Mutating a minibinder against YncA

A glutamate on a helix of YncA, a bacterial L-amino acid N-acyltransferase, sits at the middle of this binding site, with two arginines and a small hydrophobic patch nearby. Every structure and binding outcome here is predicted by computation, and none is measured.

Target: MIRKATERDIARIVEIRNSVTENRLSDPGKITLDELRWFIANPGIFVWEQQGDVQGFCAGDPRNGNLWALFVDDAFAKRGIGTALLARACSVLEDAGHDRIWLTTDPKTRAERLYRQAGWELIGEKDDELLFELKLPGGST

Starting binder: MRTPEEIARRLYERAEEAKRRGEPRSARPVMVRYLREELGVDPETARLLVSYALAIAQGGDEELAELFRRALEEAARQ

The predicted pose of the binder on its target:
Amino acid sequence: MIRKATERDIARIVEIRNSVTENRLSDPGKITLDELRWFIANPGIFVWEQQGDVQGFCAGDPRNGNLWALFVDDAFAKRGIGTALLARACSVLEDAGHDRIWLTTDPKTRAERLYRQAGWELIGEKDDELLFELKLPGGST
Amino acid sequence: MRTPEEIARRLYERAEEAKRRGEPRSARPVMVRYLREELGVDPETARLLVSYALAIAQGGDEELAELFRRALEEAARQ
């Protein structure tokens, strides 16, 4: 089940993010607590929770259309969690008014395969990562 | 006899070992059970405290460590 994160989830979010070696953010610097608090409020970080256990999270940056984060705890891989969180992050960016959204990811990862299967298009490279773009519905008029 | 400081030290030791061995997945349920037994806290509280310890060991900062200390002290008073 997907729900909006609160500050109570920050420790688990950081734990999951720090434990995953694939699909690093484009900025290799550390994530700050202020940055997480900002995204929790703008417009939300979303977590997949099952039986009280948070197993993944996602966030979209409403300012620029970036899929800022998509992480799943490796212990819970291959259960459709990444697909569900990806759809939620896309919805967040669509609701923010974006009709084209983008992300970067390391090549040859589970995340790259997920994005390709979800219809994202490879359009180049940025800072030695693959650059993907997705056109969202609602841009037809 | 077990103070919040002693409990924190044990959690950090487990978290550092898990980091060094690359096995945070296998360490997490053991740490959760330890806390539930030592503090008598509900599963959500135990998971929160374990997440702090693991996140700090994996590269957390001083602000995260302070939040952990406060959460642990609050839980110990329950």

The glutamate is target E15. The 78-residue binder lays helix 3 along target A11 to N18, while helix 2 reaches toward target A75 and helix 4 meets target L33 and R37. Each step mutates the template, meaning the best design so far.

Step 1. On this prediction, S51→Y makes binding much weaker. Binder S51, on helix 3, rests against target A11 and R12 and hydrogen-bonds to target E15. With tyrosine, no reliable bound arrangement emerges, probably because the ring cannot fit where the small hydroxyl does. The template stays.

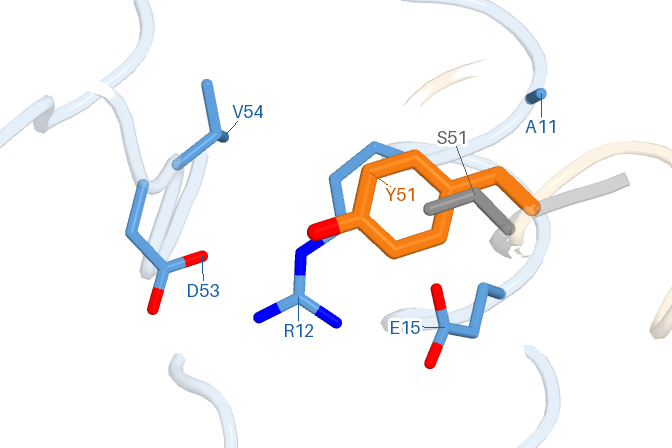
S51→Y, overlaid on the earlier pose near target A11, R12 and E15, with the old side chain gray, the new one orange and target residues blue. Dashes in these pictures mark polar contacts in a single prediction; only those that persist from model to model count as bonds in the text.

Step 2. The binder carrying T45→D and Q58→L is predicted to outperform the template. Both lie on helix 3. T45 has no lasting contact, whereas D45 forms a salt bridge with target R8. L58 keeps the glutamine's contact with target N18 and adds target S19. Charge pairing or extra nonpolar surface could explain the gain, and both mutations are carried forward.

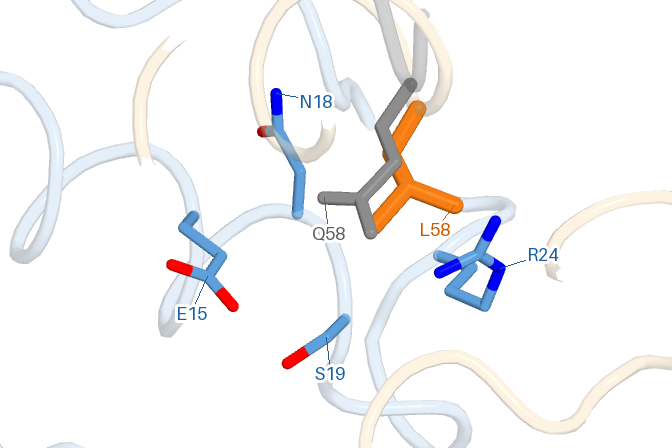
Q58→L beside target E15, N18 and S19.

Step 3. Together, M1→G and G59→T make the modelled interaction stronger. Binder position 1 is clear of the target either way. On helix 3, G59 only grazes target N18, while threonine has a side chain to set against it. Binder L58 loses target S19, and binder E63 no longer sits near the like-charged target D34. Neither mutation is tested alone, and both join the template.

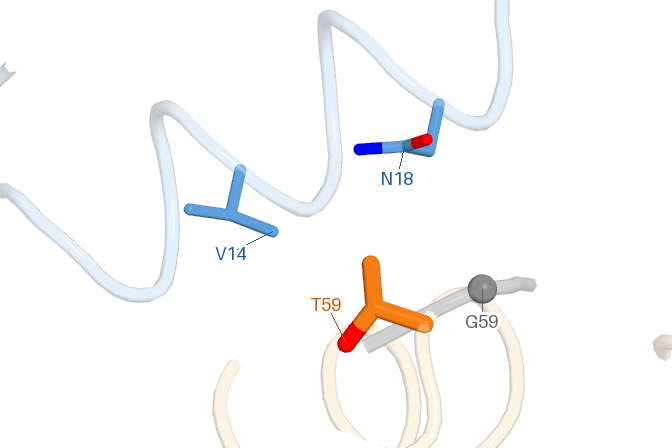
G59→T beside target V14 and N18.

Step 4. Predicted binding after L49→I moves downward. This helix 3 position has no sustained target contact before or after, so the contacts do not explain the loss. The template keeps leucine.

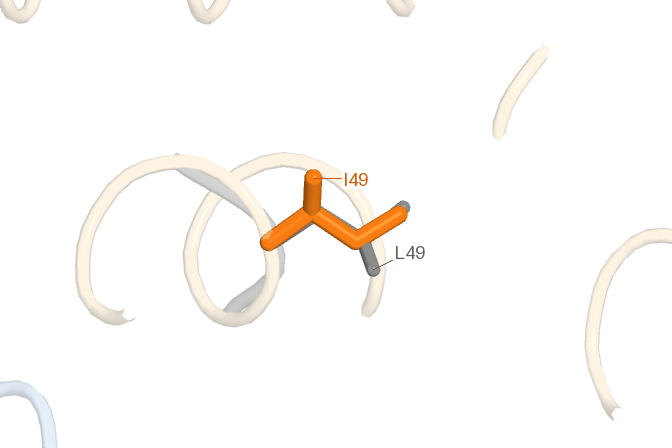
L49→I, with no target residue close enough to draw.

Step 5. The A76→L form is expected to grip the target about as tightly as the template. Neither side chain reaches the target from this part of helix 4. A salt bridge between binder R28 and target D53 disappears, with no evident cost. The mutation is not kept.

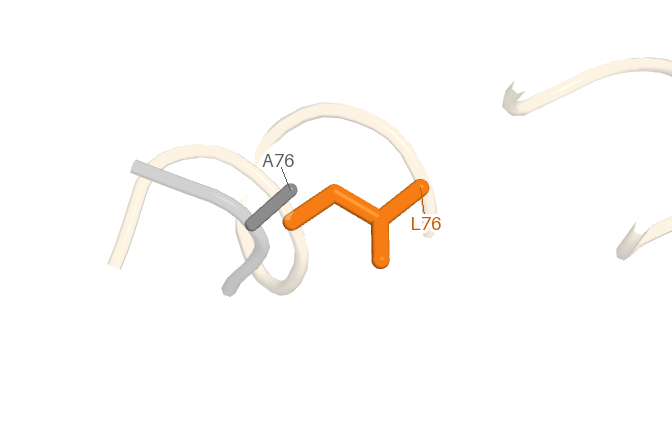
A76→L, with no target residue in range.

Step 6. The short version for L64→V: likely much worse binding. From helix 4, binder L64 spans target V14 and L33, while the shorter valine only brushes L33. Binder L67 picks up target L33, but binder E63 loses its salt bridge to target R37. The hydrophobic patch seems to need leucine's reach, and L64 stays.

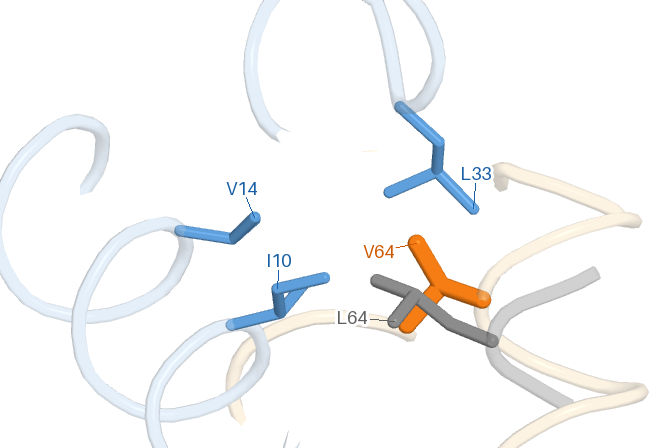
L64→V beside target I10, V14 and L33.

Step 7. On this prediction, R25→S makes binding stronger. In the current template, binder R25 on helix 2 lies against target D74 and forms a salt bridge with it. Serine instead hydrogen-bonds to target D73. A short polar group may suit this loop better than a long, flexible arginine that has to be held still. S25 enters the template.

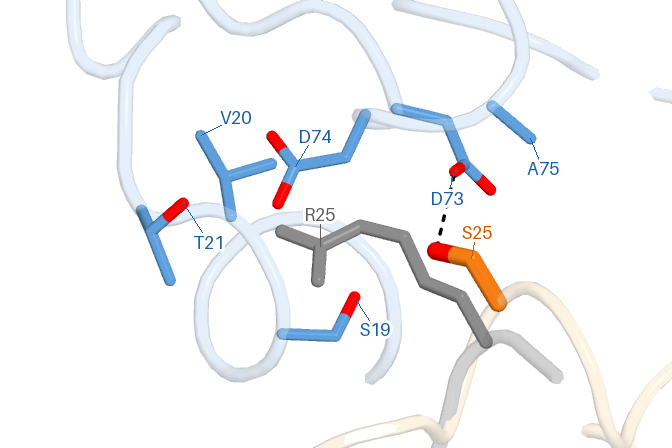
R25→S beside target D73, D74 and A75.

Step 8. With E63→V and L64→I, the binder underperforms the template in predicted binding. On helix 4, V63 still touches target L33 but cannot make the glutamate's salt bridge to target R37. I64 retains both target V14 and L33. The missing charge pair is a plausible cause, though isoleucine's different shape may contribute. Neither is kept.

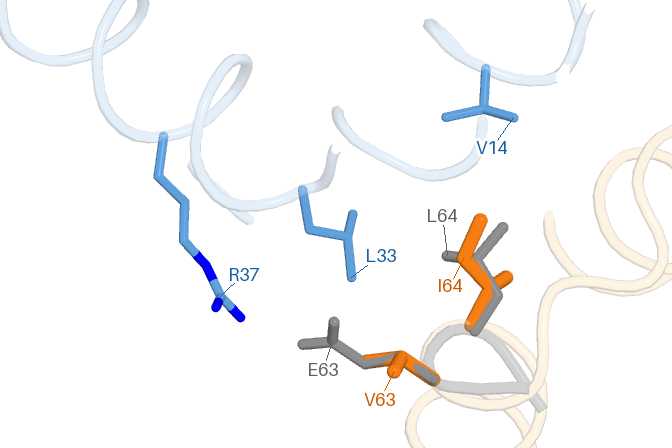
E63→V and L64→I beside target V14, L33 and R37.

Step 9. V32→I with L48→Y makes the computed interaction weaker. Binder position 32, on helix 2, stays out of contact. On helix 3, Y48 settles against target R8, which L48 hardly reaches, and binder L58 gains target E15. However, binder P24 leaves target S19 and binder S25 loses its hydrogen bond to target D73. Loosening at helix 2 may outweigh the additions, and the template stands.

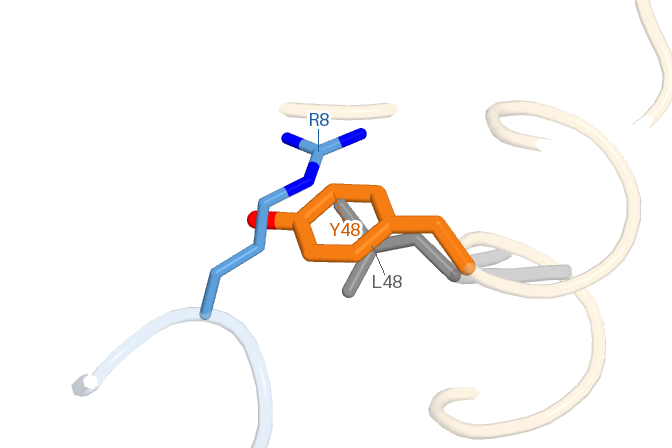
L48→Y beside target R8.

Step 10. Predicted binding after E16→Y moves neither up nor down appreciably. This position is on binder helix 1, where neither the acid nor the ring engages the target. The template is unchanged.

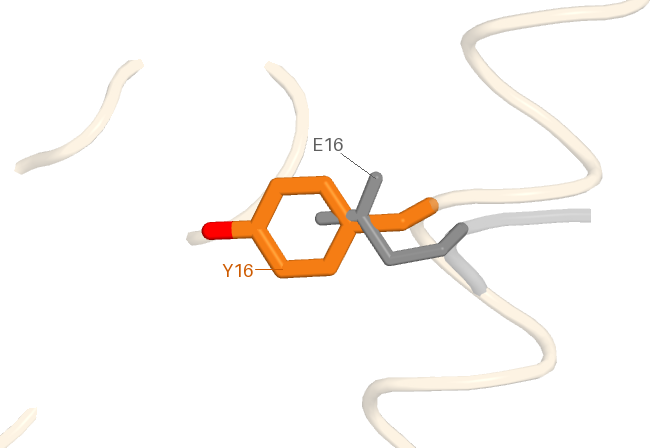
E16→Y, with no target residue near enough to show.

Step 11. The L54→R form is predicted to grip less tightly. Binder L54, on helix 3, lies against target E15, and arginine keeps that contact while adding a salt bridge. Yet binder P24 and S25 again lose target S19 and D73. A larger side chain here may disturb the surrounding fit, even with a complementary charge. Leucine stays.

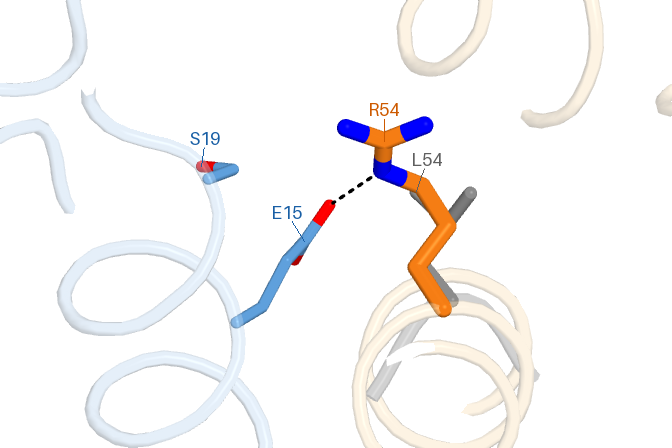
L54→R beside target E15 and S19.

Step 12. The short version for I7→V: likely no change in binding. Trimming this helix 1 side chain removes no target contact and creates none. The template keeps I7.

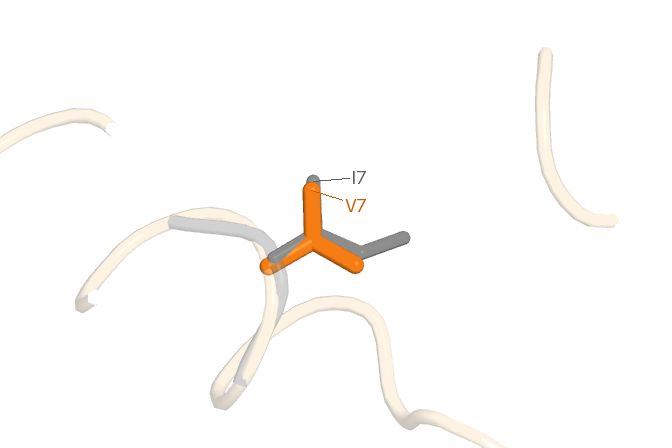
I7→V, with no target residue in range.

Step 13. On this prediction, S25→D with R47→W makes binding much weaker. D25 trades the serine's hydrogen bond for a negative charge beside the acidic target D73. On helix 3, binder R47 hydrogen-bonds to the backbone of target G52 and lies against G52 and D53, and tryptophan holds none of this. Binder L58 gains target E15, but P24 loses target S19, and R28 loses target R12 and D53. Repulsion and the missing arginine could each do harm, and both mutations are dropped.

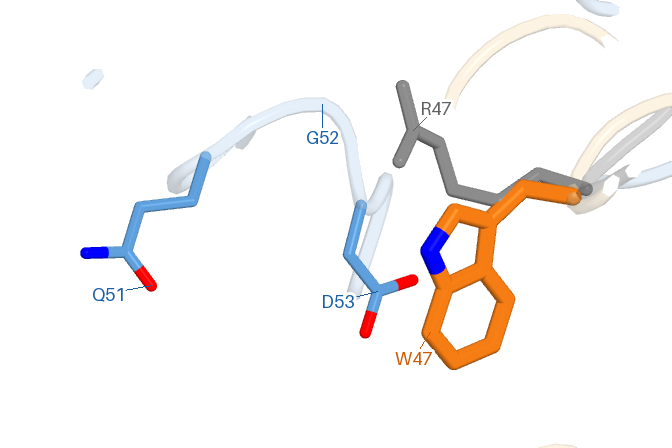
R47→W beside target Q51, G52 and D53.

Step 14. The binder carrying L54→Y falls far short of the template in modelled binding. Tyrosine still touches target E15, but neighbouring binder A55 no longer does, and binder R28 loses its salt bridge to target D53. As with arginine, extra bulk seems to unsettle the surrounding contacts. The template keeps L54.

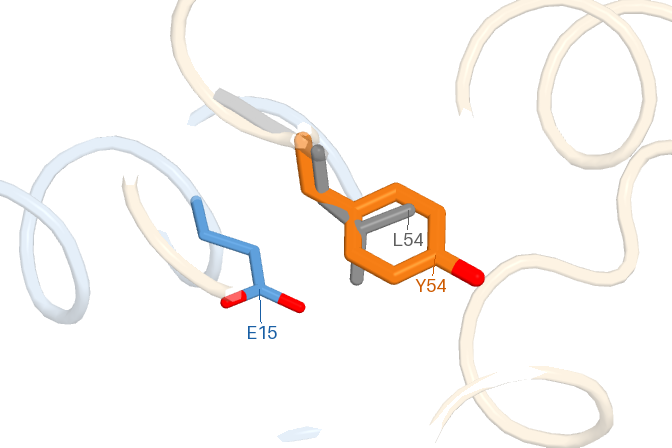
L54→Y beside target E15.

Step 15. L48→Y with Y52→A makes the predicted interaction weaker. Y48 again meets target R8. One turn along helix 3, the Y52 ring covers target A11, which alanine scarcely reaches. Binder L67 gains target L33, while binder E63 parts from target R37. Uncovering A11 may be costly, but the pairing leaves that open. Neither is carried forward.

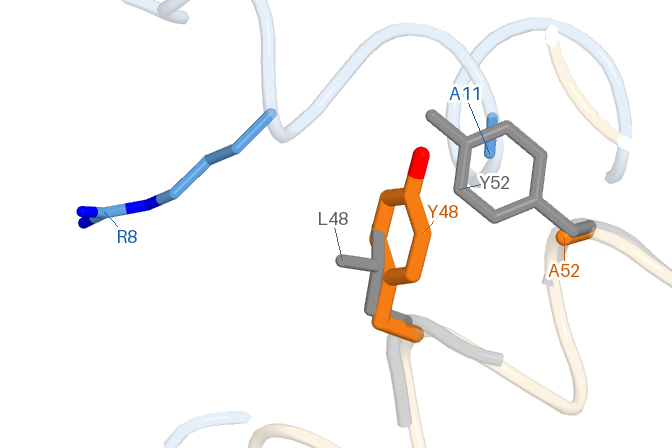
L48→Y and Y52→A beside target R8 and A11.

Step 16. Computed binding after L48→Y and D61→N stays about level. Y48 contacts target R8 once more. In the binder loop before helix 4, neutral N61 sits against target L33, which aspartate only skims, and binder T59 gains target P28. None of the three pairs containing Y48 improves on the template, though its effect alone is unknown. The template stays.

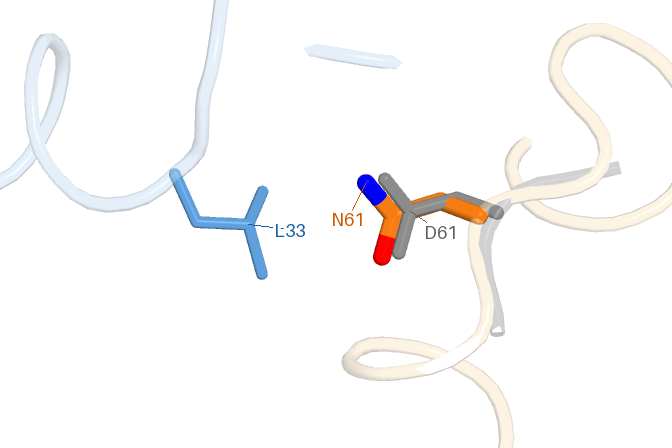
D61→N beside target L33.

Step 17. The form with A55→L and E63→L is expected to grip far less tightly, and its placement on the target is uncertain. In the template, binder A55 fits against target V14 and E15, where leucine probably lacks room. L63 also removes the charge that pairs with target R37. The two effects cannot be separated, and both mutations are dropped.

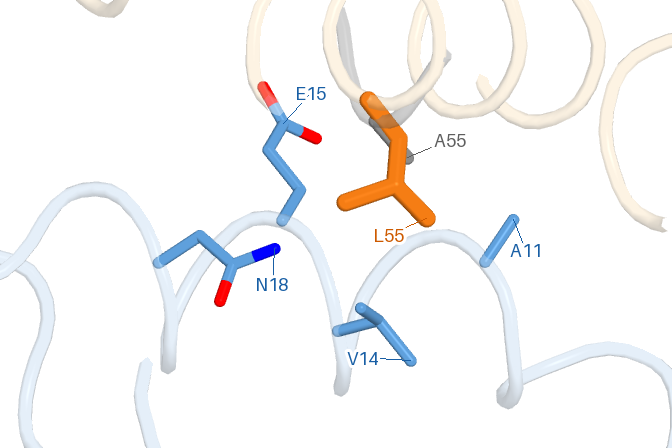
A55→L beside target A11, V14, E15 and N18.

Step 18. The short version for L54→I with L64→S: likely much worse binding. No dependable complex is predicted. Isoleucine reshapes the side chain facing target E15, and serine puts a small polar group where leucine covers target V14 and L33. The latter fits the loss seen with valine, though I54 may share the blame. Neither is kept.

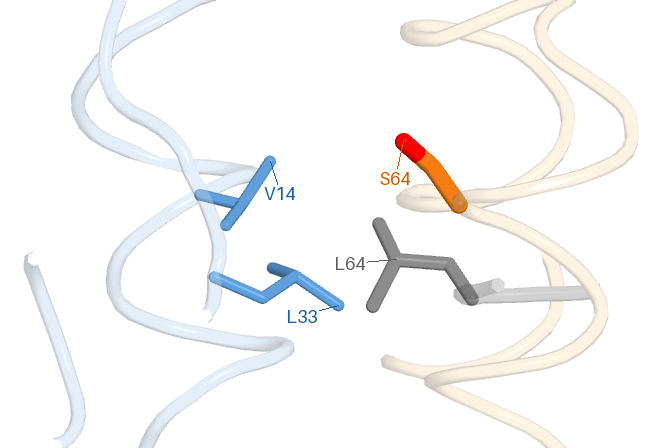
L64→S, overlaid on the earlier pose near target V14 and L33.

The best design is the template from step 7, carrying M1→G, R25→S, T45→D, Q58→L and G59→T. It is predicted to bind far better than the starting binder, with a confidently modelled interface.

Final binder: GRTPEEIARRLYERAEEAKRRGEPSSARPVMVRYLREELGVDPEDARLLVSYALAIALTGDEELAELFRRALEEAARQ

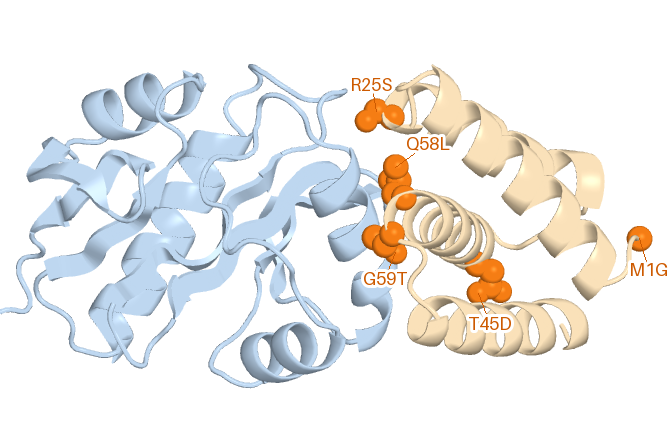
The final complex, with the target pale blue, the binder pale orange and side chains that differ from the start as orange spheres.

The predictions favor a close-fitting helix 3 along target A11 to N18. That means small residues at binder 51 and 55, with serine hydrogen-bonding to target E15, and leucine at 54 rather than arginine or tyrosine. Y52 over target A11 and L58 against target N18 complete this face, though neither is tested alone. On helix 4, they favor leucine at 64 to span target V14 and L33.

Around this core, the favored design pairs binder E44 and D45 with target R8, binder E63 with target R37, and binder R28 with target E15 and D53. Binder R47 holds the backbone of target G52, binder P24 rests on target S19, and a small, neutral hydrogen-bond donor at 25 meets target D73. The predictions argue against bulk near target E15, a shorter side chain at 64 and, less certainly, an acid facing target D73. They also caution against gaining one contact at the expense of those around it.